Interviewer: The target is cold shock-like protein CspE: MSKIKGNVKWFNESKGFGFITPEDGSKDVFVHFSAIQSNGFKTLAEGQSVEFEITEGAKGPSAANVISL

The starting minibinder is: SIKGIYSEREIRRAVRILRRQVRRIRRRVRREHHFSRREIRAIIRELEDIEDDLVVLLKQILDGNLPKPLQEANEDVLDAVLKLIARLERMQ

Structure prediction before any mutation:
């Protein structure tokens, strides 16, 4: 699994989903709070730097194993 | 699957249709007390198709700076879909 870096484009803290813009210029990727690797509060902030993986499933590409940088 | 760029009116109509579909599925899940694993997987696949459409629409709403009430309507339906999937996954 290759880790990809990016920045949070937008995130709704109350509903727990948003989009990440990969730094390599590829398409924005959907992120759900359940994909965030954190011992505490599972949330992201707009503009925040993250490292993540892209999973391809029945529902298309989404972020997995999202780590705050 | 939703593809291409849609007008605000087309997106609004799509969100209303998807909302109606989700409400129908939610009622079915609440009414039925016994689901086989196969039935649960089929409902989850249905919801995942709806989720995909809502994600595509949400991205277009955000990219196009469309009105906040439309964005919120899309987000509410997407939230409901994700919660239903989680509930169904716990039932397996």
């Amino acid at each position: 699994m290759s880790k990809i870096k990016g920045n949070v484009k937008w995130f709704n803290e109350s509903k727990g989903f948003g989009f990440i813009t990969p730094e390599d210029g590829s398409k924005d990727v959907f992120v759900h709070f359940s994909a965030i690797q954190s011992n505490g509060f599972k949330t992201l902030a707009e503009g925040q730097s993250v490292e993540f993986e892209i999973t391809e499933g029945a529902k298309g590409p989404s972020a997995a194993n999202v780590i705050s940088l | 699957s939703i593809k291409g760029i849609y007008s605000e009116r087309e997106i609004r109509r799509a969100v209303r249709i998807l909302r109606r579909q989700v409400r129908r599925i939610r009622r079915r899940v609440r009414r039925e007390h016994h689901f086989s694993r196969r039935e649960i997987r089929a409902i989850i696949r249905e919801l995942e198709d709806i989720e995909d459409d809502l994600v595509v629409l949400l991205k277009q709403i955000l990219d196009g700076n469309l009105p906040k009430p439309l964005q919120e309507a899309n987000e509410d339906v997407l939230d409901a879909v994700l919660k239903l999937i989680a509930r169904l996954e716990r039932m397996q």

Designer: Nothing here is measured experimentally; the structures and binding effects are all computational predictions.

Interviewer: If the binder gets p.Asp52Asn and p.Asn74Thr, would you call it stronger or weaker?

Designer: Stronger, by prediction, so this becomes the current lead. In binder helix 2, Asn52 rests against target Lys59 as the aspartate did, while neighbouring Glu51 loses its salt bridge to that lysine. Position 74, in helix 3, has no steady target contact either way. These contacts don't explain the gain, and neither edit can be credited alone.

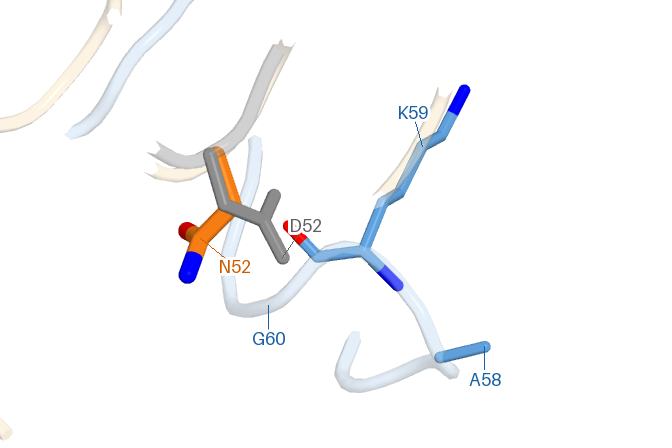
The p.Asp52Asn edit near target Ala58, Lys59 and Gly60, with the old side chain gray, the new one orange and target residues blue. The close-ups each come from a single predicted structure, whose polar contacts are dashed; the description keeps to bonds found in a majority of the models.

Interviewer: Suppose we add p.Val55Met, p.Glu75Tyr and p.Asp76Gln. What happens to binding?

Designer: Predicted binding decreases sharply, and the variant has no reliable placement on the target. In the current lead, binder Val55 in helix 2 touches target Phe19 and Phe30. In helix 3, Glu75 lies against target Trp10, Lys15 and Phe17 and hydrogen-bonds to Asn12, while Asp76 forms a salt bridge with target Lys15. Any of the edits could be responsible.

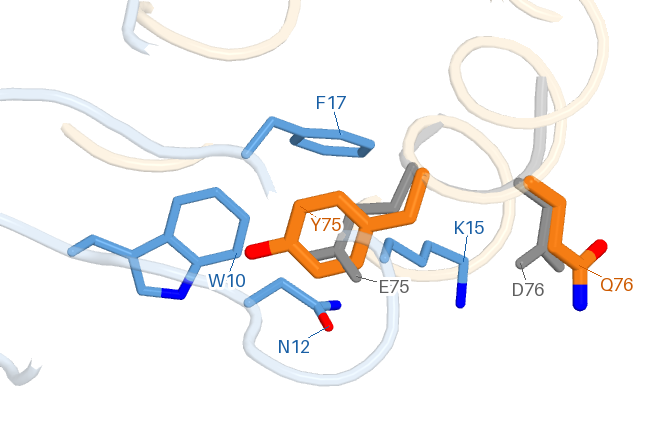
The p.Glu75Tyr and p.Asp76Gln edits overlaid on the earlier pose, with target Trp10, Asn12, Lys15 and Phe17.

Interviewer: Does binding rise after p.Glu75Tyr alone?

Designer: No, it is predicted to fall steeply, again without a trustworthy pose. Tyrosine might seem a natural partner for the target's aromatic rings, but glutamate offers a slim stalk to lie against them and a charged tip to hydrogen-bond with target Asn12. I infer that the site favors that combination.

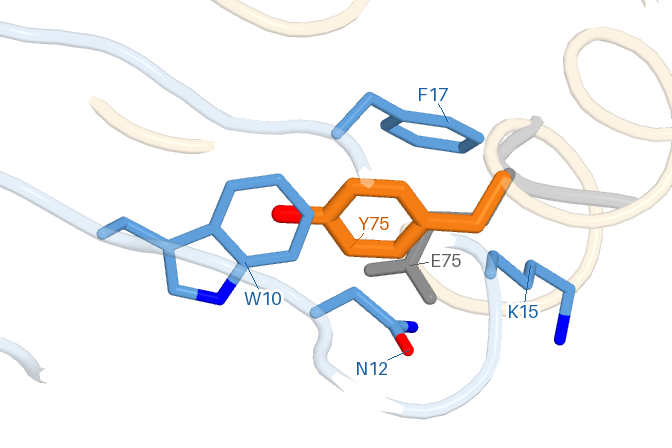
The p.Glu75Tyr edit overlaid on the earlier pose, with target Trp10, Asn12, Lys15 and Phe17.

Interviewer: Would p.Asn52Ser, p.Leu78Ala and p.Asp79Pro make a stronger or weaker binder?

Designer: Much weaker in the prediction, with the docking left uncertain. Binder Asn52 normally touches target Lys59. In helix 3, Leu78 covers target Phe17 and Phe30, and Asp79 meets target Lys15. Alanine removes hydrophobic surface and proline can disrupt a helix, but their effects can't be separated here.

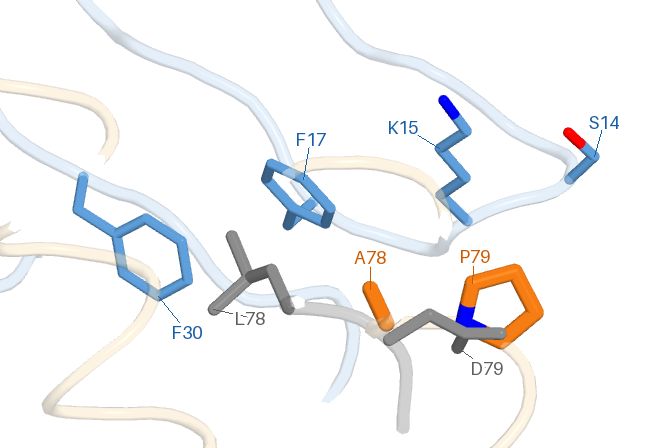
The p.Leu78Ala and p.Asp79Pro edits, with target Ser14, Lys15, Phe17 and Phe30.

Interviewer: Say we introduce p.Asn65Arg. What does binding do?

Designer: Predicted binding stays put, so the edit isn't kept. Position 65 is in a binder loop, where neither residue makes steady contact with the target. The new positive charge appears to have no partner there.

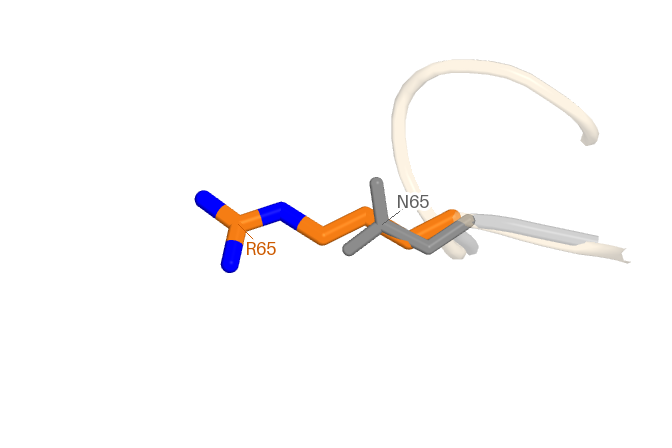
The p.Asn65Arg edit, with no target residue close enough to draw.

Interviewer: Can you determine whether binding rises after p.Val55Phe, p.Lys59Trp and p.Glu75Ile?

Designer: No, computed binding falls a long way, and no dependable complex emerges. The binder's own Lys59, in helix 2, lies against target Phe19 and forms a salt bridge with target Asp28. Tryptophan can't supply that charge, isoleucine can't supply binder Glu75's hydrogen bond, and phenylalanine needs more room than Val55. More hydrophobic side chains don't automatically suit an aromatic surface.

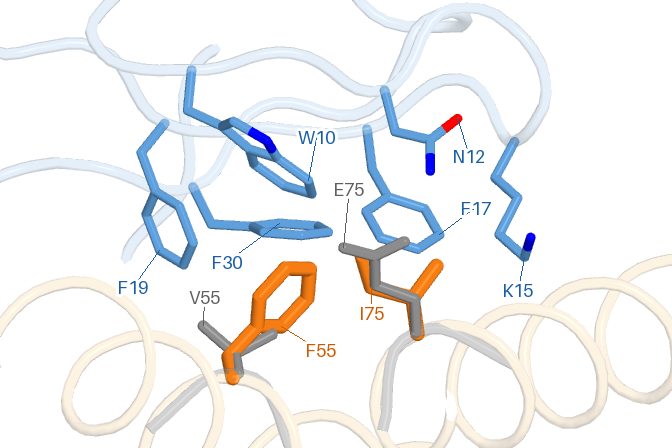
The p.Glu75Ile and p.Val55Phe edits overlaid on the earlier pose, with target Trp10, Asn12, Lys15, Phe17, Phe19 and Phe30.

Interviewer: With p.Leu62Asp, would you call the binder stronger or weaker?

Designer: Far weaker, as modelled. Leu62, in binder helix 2, covers target Trp10 and Phe19. Aspartate instead forms a salt bridge with target Lys9 and a hydrogen bond to Trp10, but sits near the like charge of target Asp28.

The neighbours shift too. Binder Lys59 loses its bridge to target Asp28, and binder Val55 leaves target Phe19 for target Lys59. Binder Glu51 regains its bridge to that lysine, and binder Asn52 reaches target Ala58. The new contacts apparently can't repay the lost hydrophobic cover and disturbed charge pairing.

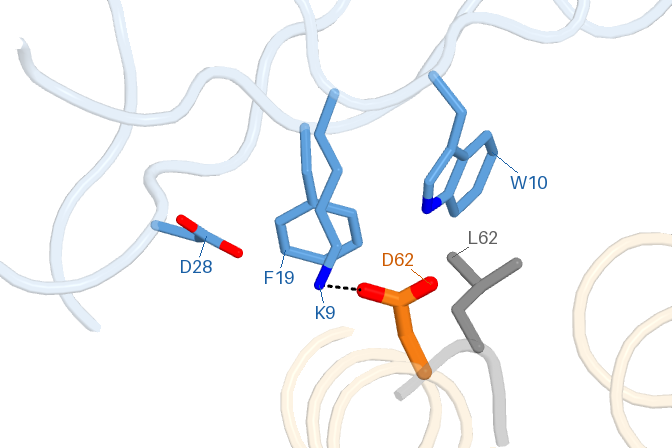
The p.Leu62Asp edit, with target Lys9, Trp10, Phe19 and Asp28.

Interviewer: What happens to binding if we introduce p.Leu58Trp?

Designer: It decreases greatly in the prediction, and the binder's position becomes unclear. Binder Leu58, in helix 2, nestles among target Trp10, Phe17 and Phe19. Tryptophan is hydrophobic too, so the likely problem is fitting its large, rigid rings into that space.

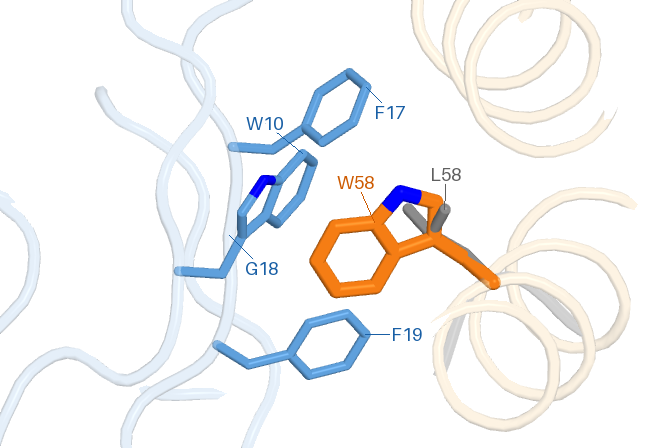
The p.Leu58Trp edit overlaid on the earlier pose, with target Trp10, Phe17, Gly18 and Phe19.

Interviewer: Does binding rise after p.Leu78Ala by itself?

Designer: No, it is expected to fall heavily, with no convincing bound arrangement. Alanine suits a helix well, so the probable cause is its short reach: it can't cover target Phe17 and Phe30 as leucine does. This edit is damaging even without the proline that accompanied it earlier.

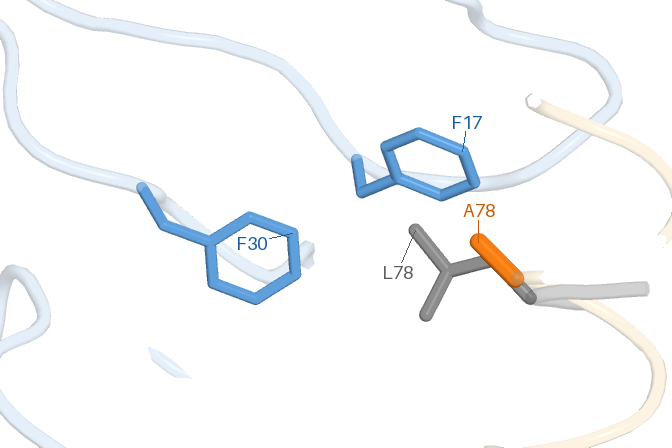
The p.Leu78Ala edit, with target Phe17 and Phe30.

Interviewer: Is the binder stronger or weaker with p.Asn52Asp, p.Val55Ile and p.Glu75Gln?

Designer: Predicted to be much weaker, and its pose is unresolved. Position 52, beside target Lys59, returns to its starting residue. Isoleucine adds a carbon where valine meets target Phe19 and Phe30, and glutamine keeps glutamate's length but drops its charge near target Asn12 and Lys15. Each change looks mild, and I can't single one out.

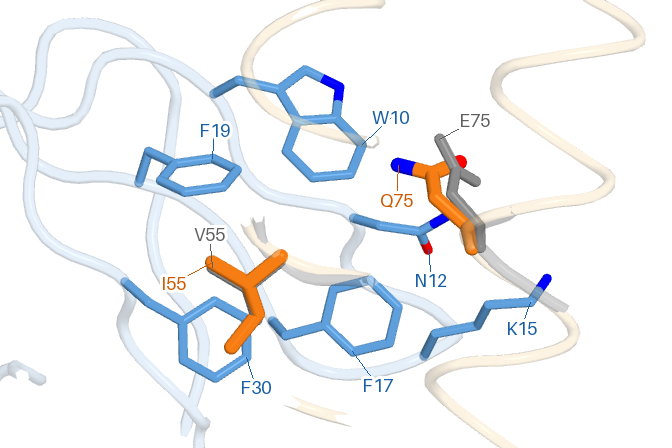
The p.Glu75Gln and p.Val55Ile edits overlaid on the earlier pose, with target Trp10, Asn12, Lys15, Phe17, Phe19 and Phe30.

Interviewer: Suppose we make p.Ala14Glu. How does binding respond?

Designer: Predicted binding increases, and this variant becomes the current lead. Position 14 is in binder helix 1 and has no steady target contact before or after, so the interface offers no explanation. Glutamate might stabilize that arginine-rich helix, but that is a guess.

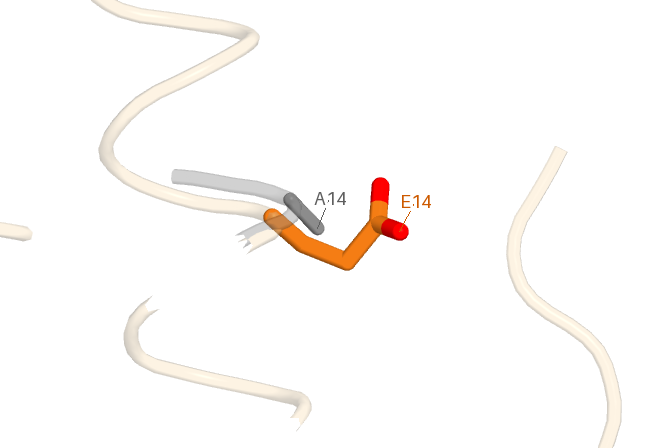
The p.Ala14Glu edit, with no target residue close enough to draw.

Interviewer: Can you tell whether binding rises after p.His34Arg?

Designer: No, it stays about flat in the prediction, and His34 remains. Neither side chain engages the target steadily from this binder loop, which may be why the swap matters so little.

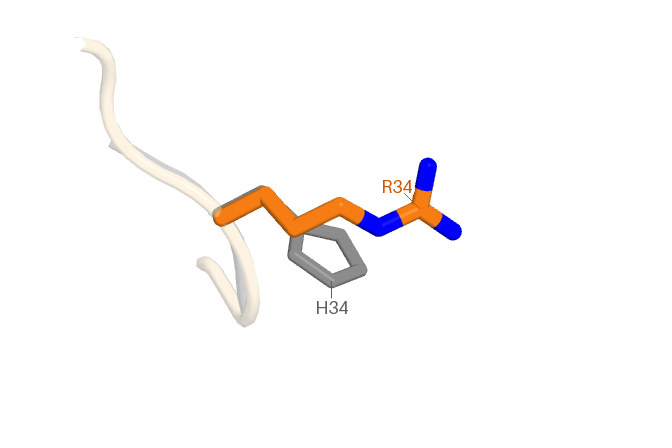
The p.His34Arg edit, with no target residue close enough to draw.

Interviewer: If p.Glu75Gly and p.Leu82Gly were made, would the binder be stronger or weaker?

Designer: Far weaker, computationally, with no settled binding mode. Binder Leu82, further along helix 3, touches target Phe17 and His32. Glycines remove both that side chain and Glu75's, including its hydrogen bond to target Asn12. They may loosen the helix as well.

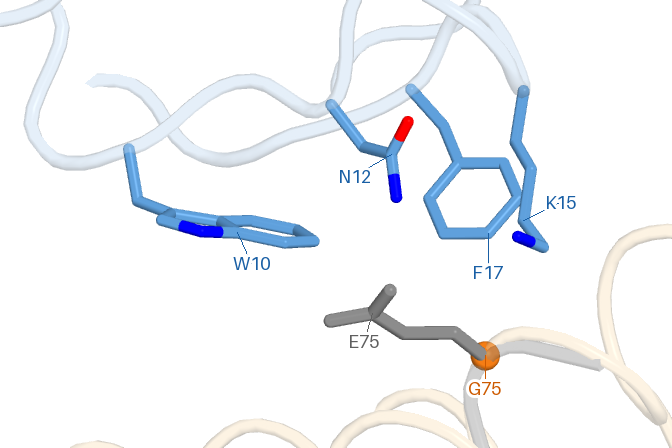
The p.Glu75Gly edit overlaid on the earlier pose, with target Trp10, Asn12, Lys15 and Phe17.

Interviewer: Say we introduce p.Glu51Tyr and p.Val55Met. What happens to binding?

Designer: Modelled binding drops sharply, and the binder can't be placed with confidence. Binder Glu51 only grazes target Phe30 and Lys59, whereas Val55 sits against target Phe19 and Phe30. Both replacements are larger and might crowd this patch, though neither is tested alone.

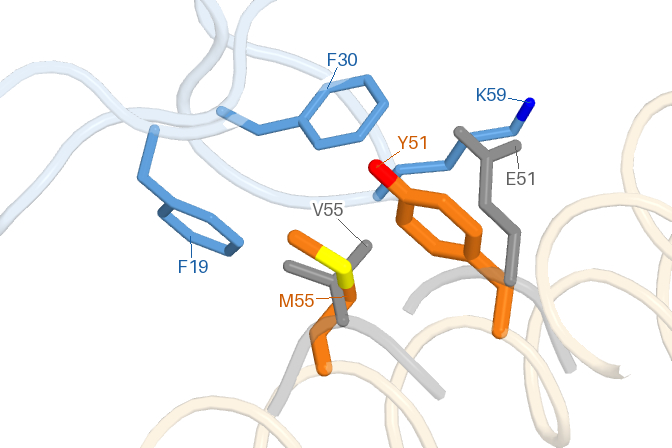
The p.Val55Met and p.Glu51Tyr edits, with target Phe19, Phe30 and Lys59.

Interviewer: Does binding rise after p.His33Gly?

Designer: No, predicted binding is about level, so the current lead stands. This binder loop position has no steady target contact with either residue, and it seems to tolerate losing its side chain.

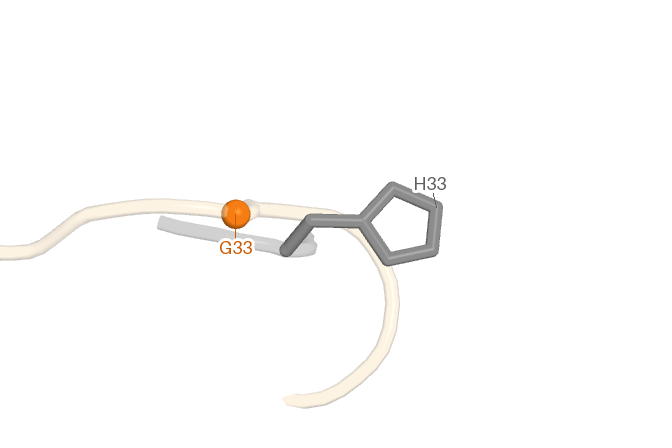
The p.His33Gly edit, with no target residue close enough to draw.

Interviewer: Would you call the binder stronger or weaker with p.Glu48Asp and p.Leu82Ser?

Designer: Much weaker, by prediction, and the docking is doubtful. Binder Glu48, in helix 2, rests against target Lys59, and aspartate shortens its reach. Small, polar serine is a poor substitute for leucine against target Phe17 and His32. I suspect the serine, but this pair doesn't isolate it.

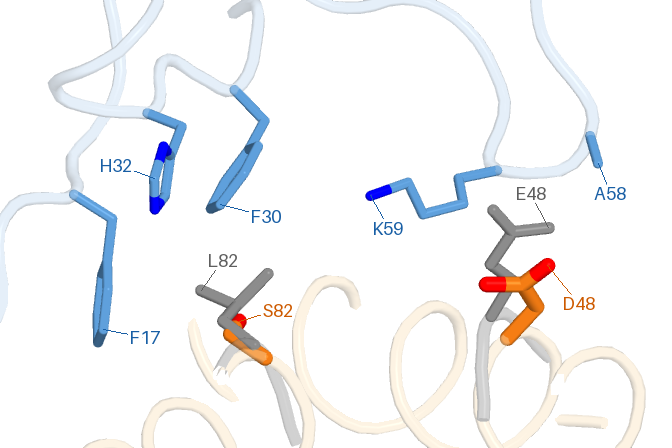
The p.Leu82Ser and p.Glu48Asp edits, with target Phe17, Phe30, His32, Ala58 and Lys59.

Interviewer: What happens to binding with p.Glu75Trp?

Designer: Expect a large decrease, with no credible pose. Like tyrosine, tryptophan puts a bulky, uncharged ring system where glutamate fits against target Trp10, Lys15 and Phe17 and bonds to Asn12. That strengthens the inference that both shape and the charged tip matter here.

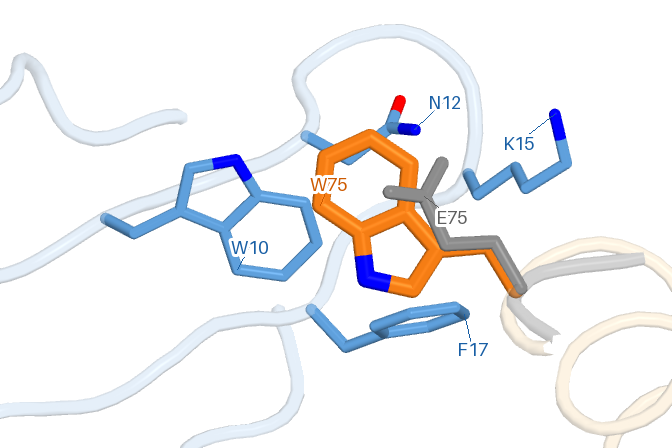
The p.Glu75Trp edit overlaid on the earlier pose, with target Trp10, Asn12, Lys15 and Phe17.

Interviewer: Can you determine whether binding rises after p.His33Gly, p.Glu48Tyr and p.Glu51Lys?

Designer: Yes, it is predicted to rise, and all three edits enter the current lead. Where binder Glu51 made only glancing contact, Lys51 lies against target Phe30 and hydrogen-bonds to the backbone of target Lys59. Binder Tyr48 keeps glutamate's contact with that lysine, while binder Asn52 loses its own.

Gly33 still has no steady target contact and made little difference alone, so the helix 2 pair probably supplies the gain. Lysine's long stalk suits an aromatic ring and its tip can donate a hydrogen bond, but I can't separate its share from tyrosine's.

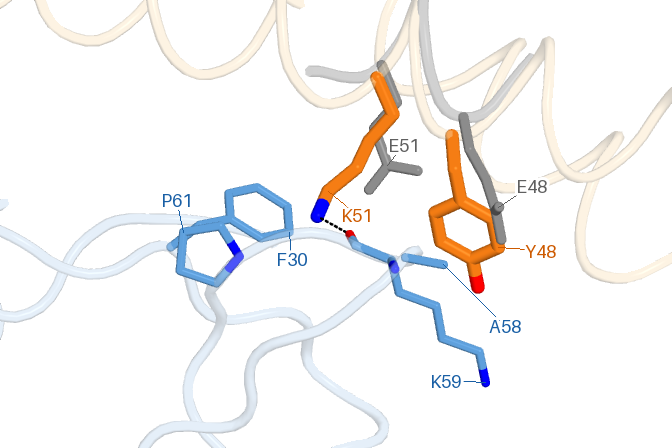
The p.Glu51Lys and p.Glu48Tyr edits, with target Phe30, Ala58, Lys59 and Pro61.

Interviewer: If p.Glu75Asp and p.Leu78Pro were made, would the result be stronger or weaker?

Designer: Far weaker in the prediction, with no reliable complex. Aspartate keeps the charge but may fall short of target Asn12. Proline gives up leucine's reach toward target Phe17 and Phe30 and may kink binder helix 3. Either could account for the loss.

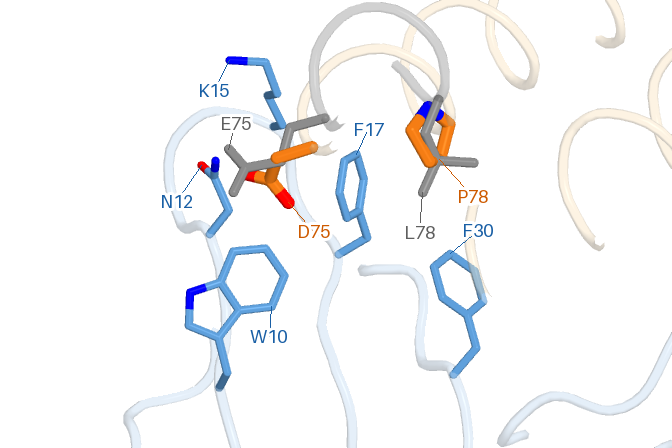
The p.Glu75Asp and p.Leu78Pro edits overlaid on the earlier pose, with target Trp10, Asn12, Lys15, Phe17 and Phe30.

Interviewer: Which design is best overall?

Designer: The current lead, carrying p.Ala14Glu, p.His33Gly, p.Glu48Tyr, p.Glu51Lys, p.Asp52Asn and p.Asn74Thr. It is predicted to bind far better than the start, with a confidently modelled interface.

Its sequence is: SIKGIYSEREIRREVRILRRQVRRIRRRVRREGHFSRREIRAIIRELYDIKNDLVVLLKQILDGNLPKPLQEATEDVLDAVLKLIARLERMQ

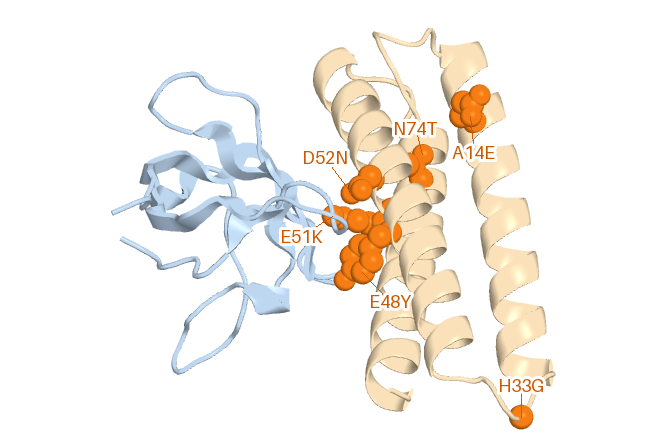
The final complex, with the target pale blue, the binder pale orange and side chains that differ from the start as orange spheres.

Interviewer: What does this target want from a binder?

Designer: The predictions favor aliphatic side chains over the target's aromatic strands, which present Trp10, Phe17, Phe19, Phe30 and His32. Binder Leu58, Leu62 and Leu78 have direct support from single edits. Val55 and Leu82 complete the patch, though they change only alongside other edits.

Around that core, they favor keeping binder Glu75 bonded to target Asn12, along with the salt bridges from binder Lys59 to target Asp28, binder Asp63 to target Lys9, and binder Asp76 to target Lys15. Those bridges are not tested individually. At the edge, binder Tyr48 and Lys51 together suit the area around target Phe30 and Lys59.

They disfavor bulky rings at binder positions 58 and 75, a negative charge at 62, and a short side chain at 78. Variants with glycine or proline in helix 3 also fare badly, while the binder loop edits make little predicted difference.